# A nanobody against the acidic loops of a transglycosylase

A surface rich in carboxylates is hard to bind, because a partner that displaces their water must offer charges or hydrogen bonds in return. This site on a transglycosylase SLT domain protein from an uncultured archaeon combined such groups with exposed loop backbone and patches of nonpolar surface. The binder was a nanobody of 113 residues.

Target sequence: MKKLLFVIFMLCSAAAWAQDIYDNAELVTGCPAWILRGIAGTESGYNPAAVGDDGISVGMFQINERYHDERARKYGEYNPYNSEQAVLIAGYIMADNIRRLSDILDAIAAYRQGVTGVRKHGRTEWYVNKVYKYGVKKYHE

Starting nanobody: DVQLQASGGGSVQAGGSLRLSCVASQNLTDSNPMGWYRQVPGSQRERVALIYNDKTYYAGSVEGRFTISRDNAKNSIYLQMNNLKPEDSAVYYCRAFSDRTYWGQGTQVTVSS

Predicted structure:
């Protein structure tokens, strides 16, 4: 029935939006939602106010602000402390990593160490494992 | 929308001091990050200082010489720049993070040797 579908859509949007900024980011960017959940958990423990690397890595996804202007030109201006905006930037970074490295685990590690770092030194396994732990195992706890 | 008005730039000799000011058009709280950035022609804007939740952060090249501060009553942030060097010459921009990111217009700082 059309009314039931509309109610499910409205309820699904409200509840999903509260929990599923990651699902929306997957839709928009192509990066799997579990990876984005894992990155948020690994980088900040889901804290939008986190500040790391002496003020350079900020927000829930610890976005490196050294590259802000480049990313804003490519993806649009954003506030990395706003998790709905930041998850999209993280998704775009990951989509580029996936395209450039082809291996999904290497692409995950590149979020921390950059594509060049993965190519030069190989991927950091503890980081990938932690992203998997938060994105899959701990998500249901 | 938040509008940011930066001022206080100018020309000084190396070793001199300047104080930049930035006034926001809306009330922002300590939970709204604010900062100073600078840009030389042909480069991206570089973060100079950030103030957020009573903490301050600085680029390594300015640490110990520059001090960011915040006056919530005046809706302003400041950058005290001491012991200026020619490499500090740039257009300085203030920035605020609210519903989105906002930038002020630049103010030129020129340090001559």
């Amino acid at each position: 029935m059309k009314k039931l579908l509309f109610v499910i859509f409205m309820l699904c949007s409200a509840a999903a939006w509260a929990q599923d900024i990651y699902d929306n980011a997957e839709l928009v960017t192509g990066c799997p939602a579990w990876i984005l959940r894992g990155i948020a958990g690994t980088e900040s423990g889901y804290n939008p106010a986190a500040v790391g690397d002496d003020g350079i890595s900020v927000g829930m996804f610890q976005i490196n602000e050294r590259y802000h202007d480049e990313r804003a030109r490519k993806y649009g201006e954003y506030n990395p402390y706003n998790s709905e905006q930041a998850v999209l930037i993280a998704g775009y970074i990951m989509a580029d990593n996936i395209r450039r490295l082809s291996d999904i685990l290497d692409a995950i590690a590149a979020y921390r160490q950059g594509v060049t770092g993965v190519r030069k030194h190989g991927r950091t396994e503890w980081y990938v494992n932690k992203v998997y732990k938060y994105g899959v195992k701990k998500y249901h706890e | 929308d938040v509008q940011l008005q930066a001022s206080g730039g100018g020309s000084v000799q190396a070793g001199g001091s300047l104080r930049l000011s930035c006034v926001a058009s809306q009330n922002l709280t300590d939970s709204n990050p604010m900062g100073w950035y600078r840009q030389v022609p042909g480069s991206q804007r570089e973060r100079v200082a950030l103030i957020y939740n009573d903490k301050t952060y600085y680029a390594g090249s300015v640490e110990g010489r520059f001090t960011i501060s915040r006056d919530n009553a005046k809706n302003s942030i400041y950058l005290q720049m001491n012991n200026l060097k020619p490499e500090d010459s740039a257009v300085y921009y203030c920035r605020a993070f609210s519903d989105r990111t906002y930038w002020g217009q630049g103010t030129q700082v020129t340090v001559s040797s």

Every structure was modelled, and every verdict on binding was predicted from the modelled interface rather than measured. Residues are numbered sequentially along each chain, not by an antibody scheme. Each mutant was built from and compared with the reference, meaning the best design up to that point.

## CDR2 and the base of CDR3

The first mutant was Y52E/R95E. Binder Y52, in CDR2, had rested against target A49, V51 and Y81. Binder R95, in CDR3, had formed a salt bridge with target E65 and both hydrogen-bonded and packed with H68. With these mutations installed, the nanobody was predicted to be a far inferior binder. No reliable pose emerged. A carboxylate facing E65 would probably be repelled, although the effects of the mutations could not be separated.

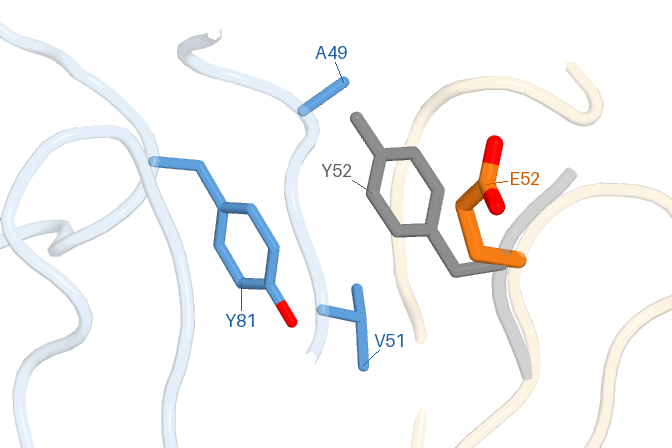
Y52E is overlaid on the reference pose, with the old side chain gray, the new one orange, and target A49, V51 and Y81 blue. In every panel, a dashed line is a polar contact in that particular model; the text counts only contacts that most of the models share.

In Y57S/R100W, the outgoing tyrosine had covered target V51, D54 and G55, while the arginine had only grazed E77, N79 and Q85. Applied to the reference, the pair yielded a much looser binder in the prediction. Its placement was uncertain. Serine was probably too short to cover the loop as the ring had, and the bulky tryptophan may have added a penalty.

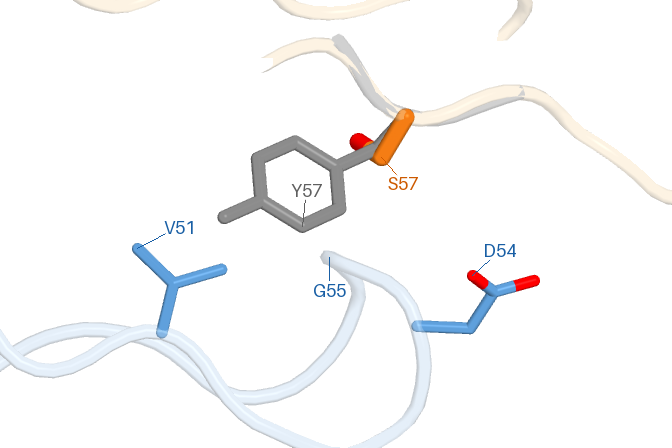
Y57S is overlaid on the reference pose beside target V51, D54 and G55.

Y52I/R95S put a branched hydrocarbon in place of the ring beside target A49, V51 and Y81, and a small alcohol in place of the arginine at E65 and H68. The predicted effect on binding was strongly unfavorable. The model offered no dependable contacts. Since no acid had been introduced, simply losing the arginine's reach and charge was a plausible cause.

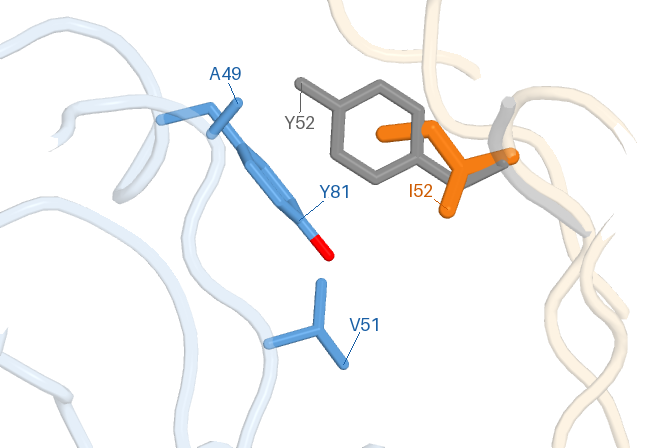
Y52I is shown on the reference pose with target A49, V51 and Y81.

L50E/Y52I repeated that exchange at position 52 and replaced a CDR2 leucine that had brushed target G55 and Y81. So altered, the nanobody was expected to be a far poorer binder. It could not be placed with confidence, even with R95 intact. An added carboxylate may have been costly so near an acidic target, though the isoleucine could have shared the blame.

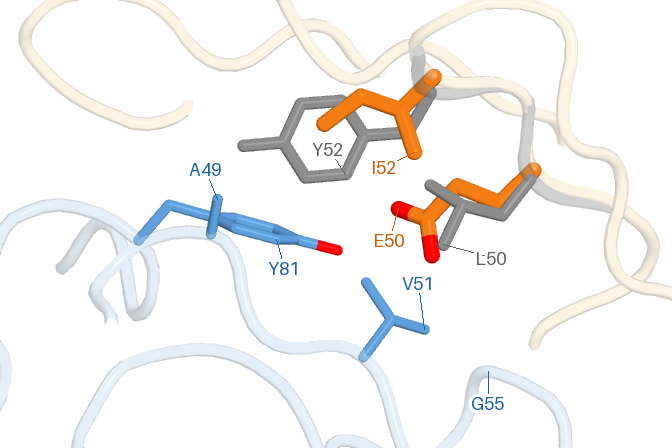
L50E/Y52I is overlaid on the reference pose near target A49, V51, G55 and Y81.

Y57R/Y58R introduced positive charges where binder Y57 had lain across target V51, D54 and G55, and Y58 had just reached D54. The substitutions gave much weaker predicted binding. No convincing complex was found. Opposite charge alone seemed insufficient near D54, perhaps because a flexible arginine matched the loop less well than a flat ring. The starting design remained the reference.

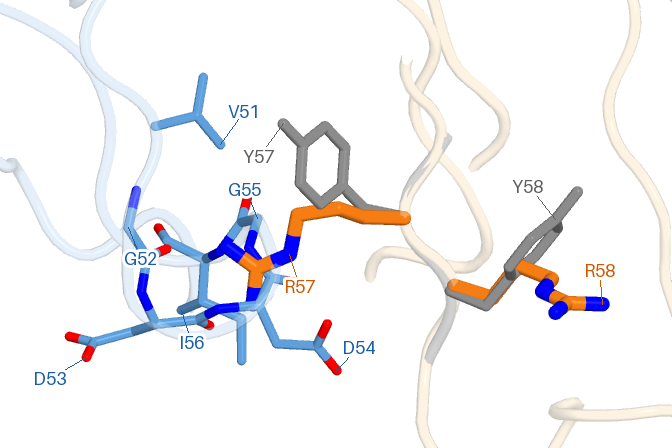
Y57R/Y58R is shown on the reference pose along the target loop from V51 to I56.

## The flank of CDR3 and the tyrosine patch

Y58M/T101S replaced the binder tyrosine at the fringe of target D54, along with a CDR3 threonine that had packed against target E77 and hydrogen-bonded to the backbone of Y78. The computed effect on binding was favorable, and this mutant became the reference. M58 made no lasting contact, whereas S101 both packed against E77 and hydrogen-bonded to it. Binder R95 also gained a salt bridge to E77. Removing the threonine methyl may have let these polar groups settle around the carboxylate, but neither mutation was tried alone.

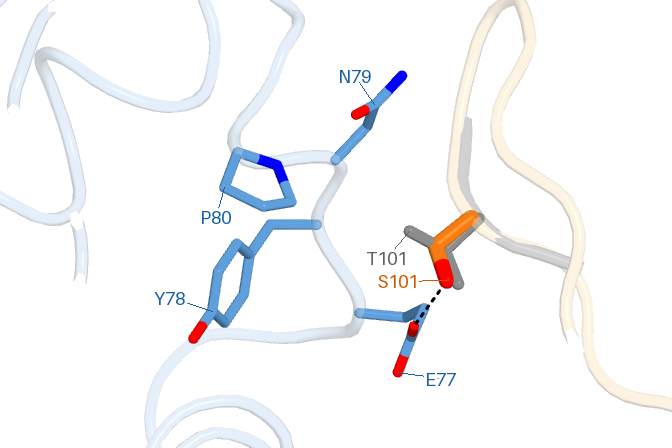
T101S is shown with target E77, Y78, N79 and P80.

Y52S/R95N removed the ring next to target A49, V51 and Y81, and the arginine that now engaged E65, H68 and E77. With both changes in place, the nanobody was predicted to be far inferior. Its pose was unresolved. Asparagine can donate hydrogen bonds, but it is short and neutral and probably could not stand in for a cation between acids.

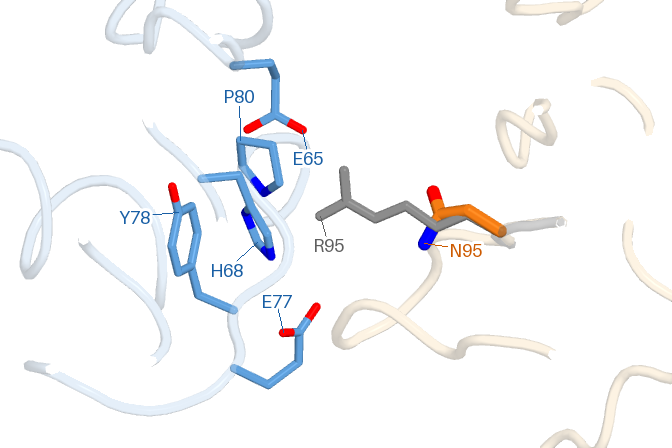
R95N is overlaid on the reference pose among target E65, H68, E77, Y78 and P80.

Y52F/F97G took the hydroxyl from binder Y52, beside target A49, V51 and Y81, and the whole side chain from F97, which had lain against target N79, P80 and Y81. The pair yielded a much looser binder in the model. No trustworthy arrangement appeared. F97G seemed the likelier cause, since glycine both removes packing surface and makes a loop more flexible.

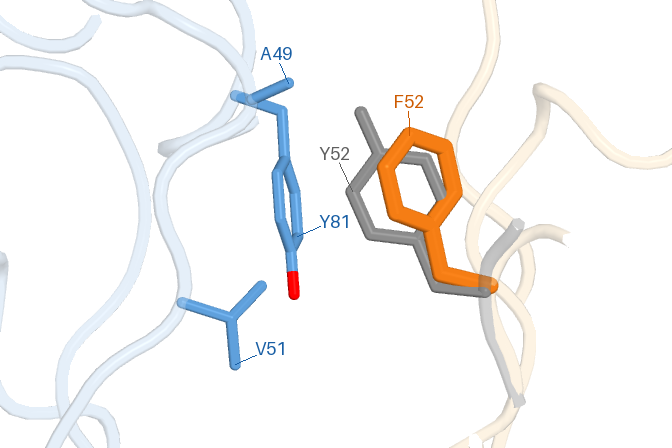
Y52F is shown on the reference pose beside target A49, V51 and Y81.

Y52T/N53G shortened the same tyrosine at target A49, V51 and Y81, together with a neighbor that had made no stable contact. Its predicted effect on binding was favorable, and both mutations were carried forward. T52 only skimmed V51 and G53 had no steady partner, so the contacts did not explain the gain. Glycine may have eased the CDR2 turn. The ring at 52 was dispensable in this setting, which cast more suspicion on the partner mutations in the earlier Y52 mutants.

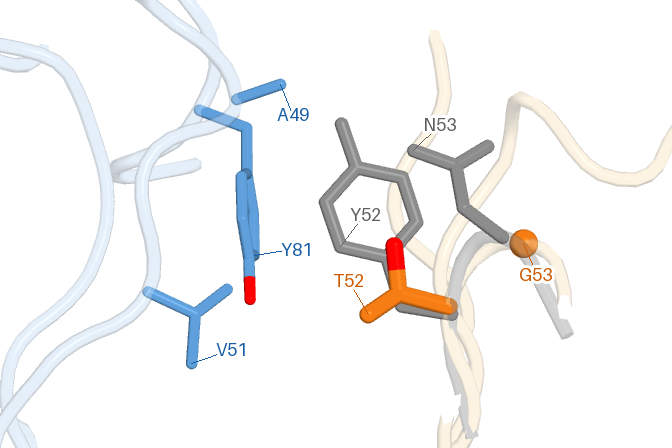
Y52T/N53G is shown with target A49, V51 and Y81.

## Side chains against the target loops

L50P/S101Y changed the binder leucine lying lightly against target G55 and Y81, and the serine that hydrogen-bonded to E77 and by now packed against N79 as well. Carrying this pair, the nanobody was expected to be a much worse binder. The model could not position it reliably. Proline may have disturbed the strand leading into CDR2, and tyrosine may have crowded the space beside E77.

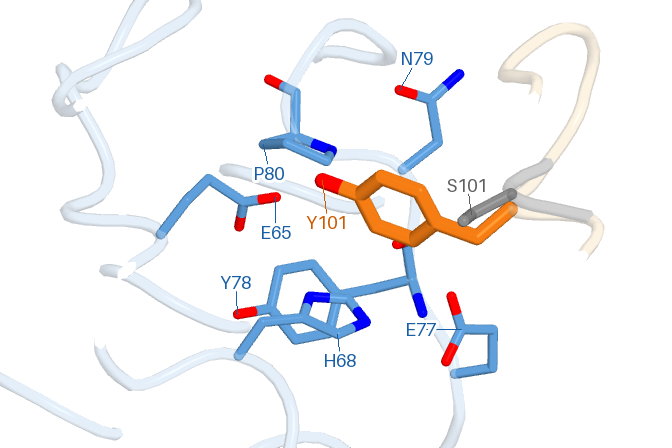
S101Y is overlaid on the reference pose near target E65, H68 and E77 through P80.

In F97V/S98N, the original phenylalanine had covered target N79, P80 and Y81, and the serine had made a backbone hydrogen bond to N79. These mutations produced far looser predicted binding. No firm pose resulted. As with glycine at 97, a reasonable inference was that valine lacked the broad face needed to span this loop, although N98 could have contributed.

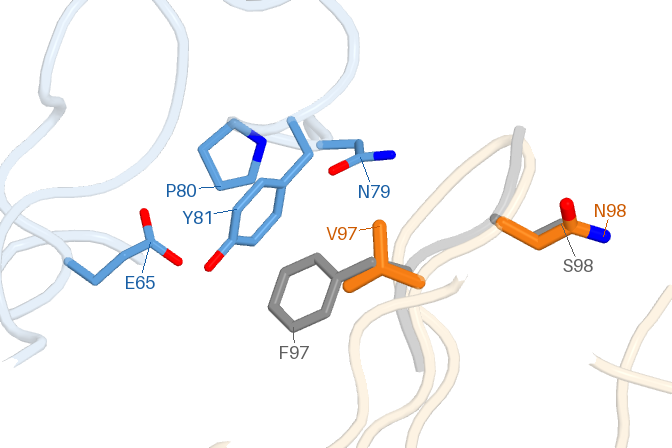
F97V/S98N is shown with target E65, N79, P80 and Y81.

P33E/Y57W altered a CDR1 proline that had leaned on target Y81 and the tyrosine over V51, D54 and G55. The modelled effect on binding was strongly unfavorable. The new contacts could not be established. Glutamate may have spoiled a compact nonpolar contact, or the larger indole may have fitted poorly where tyrosine had sat.

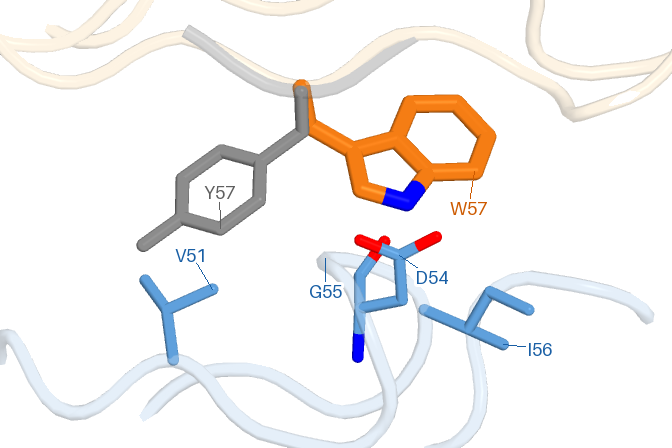
Y57W is overlaid on the reference pose beside target V51, D54, G55 and I56.

## The tip and stem of CDR3

S98W/D99Q changed binder residues that had made backbone hydrogen bonds, S98 to target N79 and D99 to N82 and Q85. With these installed, the nanobody was predicted to be far inferior. Yet W98 and Q99 kept the same bonds, leaving the loss unexplained by contacts. Tryptophan's bulk or the missing aspartate might have made the bound loop shape less favorable.

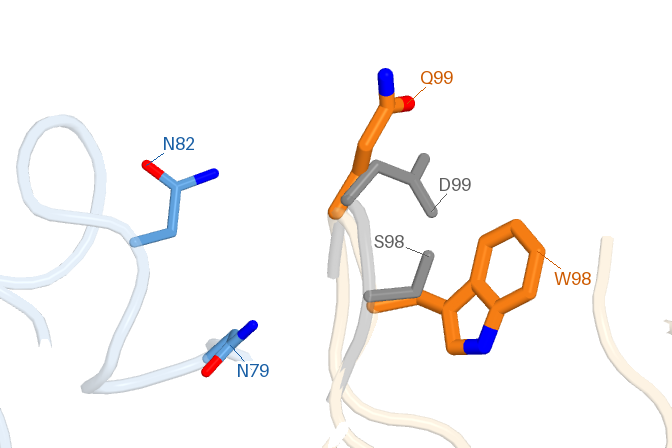
S98W/D99Q is shown with target N79 and N82.

R95Y/S101H placed rings where the binder's arginine had engaged target E65, H68 and E77, and its serine had met E77 and N79. Applied to the reference, the pair gave a much weaker binder by prediction. No credible pose was obtained. Tyrosine could not supply the salt bridges, and histidine, like tyrosine before it, may have been too large for position 101.

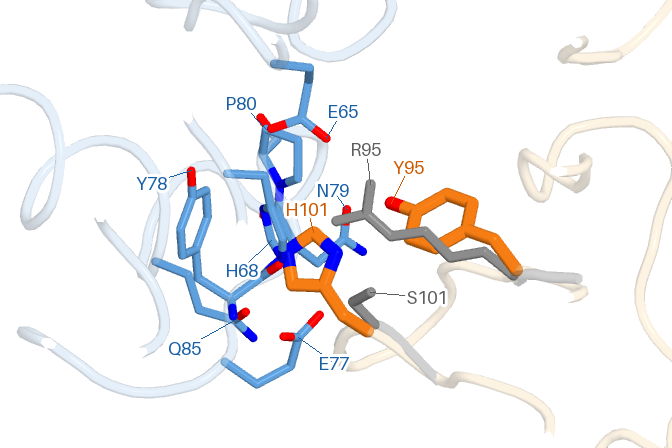
R95Y/S101H is overlaid on the reference pose among target E65, H68, E77 through P80, and Q85.

S98A/R100S trimmed the serine whose backbone bonded to target N79 and an arginine in glancing contact with N79 and Q85. The predicted effect on binding was favorable, and the mutant became the reference. A98 preserved the backbone bond, while S100 lay at the margin of E77, N79 and Q85. These contacts offered no clear explanation, although shedding a long, little-used side chain may have lowered the cost of ordering the loop.

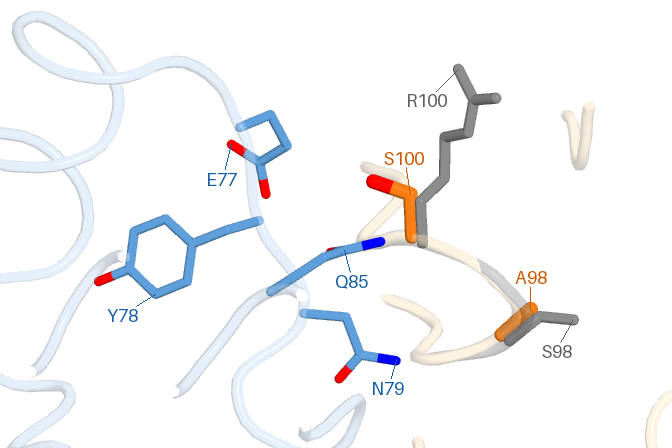
S98A/R100S is shown with target E77, Y78, N79 and Q85.

## The interface as a whole

The best design overall carried Y52T/N53G/Y58M/S98A/R100S/T101S. It was predicted to bind far better than the starting nanobody, and its interface was modelled with confidence.

Final sequence: DVQLQASGGGSVQAGGSLRLSCVASQNLTDSNPMGWYRQVPGSQRERVALITGDKTYMAGSVEGRFTISRDNAKNSIYLQMNNLKPEDSAVYYCRAFADSSYWGQGTQVTVSS

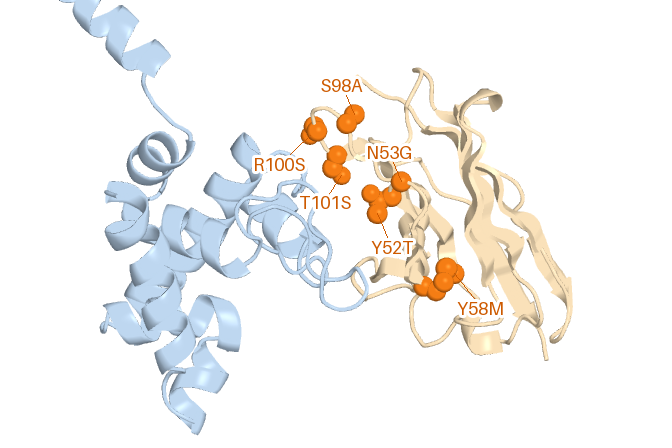
The final complex is shown with the target pale blue, the binder pale orange, and the side chains that differ from the start as orange spheres.

The predictions favored a binder that met the target's acids with well-placed partners. Binder R95 paired with target E65 and engaged H68, although its salt bridge to E77 did not persist in the final model. That acid accepted hydrogen bonds from binder S101 and W103. Framework residues, never varied, also took part: R45 formed a salt bridge with target D69, Q44 bonded to the backbone of E70, and R47 to that of D54 and G55.

Rings covered the loops, with binder Y57 on target V51, D54 and G55, F97 on N79, P80 and Y81, and P33 on Y81. Positions 98 and 99 bonded through their backbone, and the favored designs had small residues at 52, 53, 98, 100 and 101 by the end. Because all mutations came in pairs, these single-position preferences remained inferences. Within that limit, the predictions favored keeping arginine at 95, tyrosine at 57 and phenylalanine at 97, and avoiding acids at 33 and 50, proline at 50, and bulky rings at 98, 100 and 101.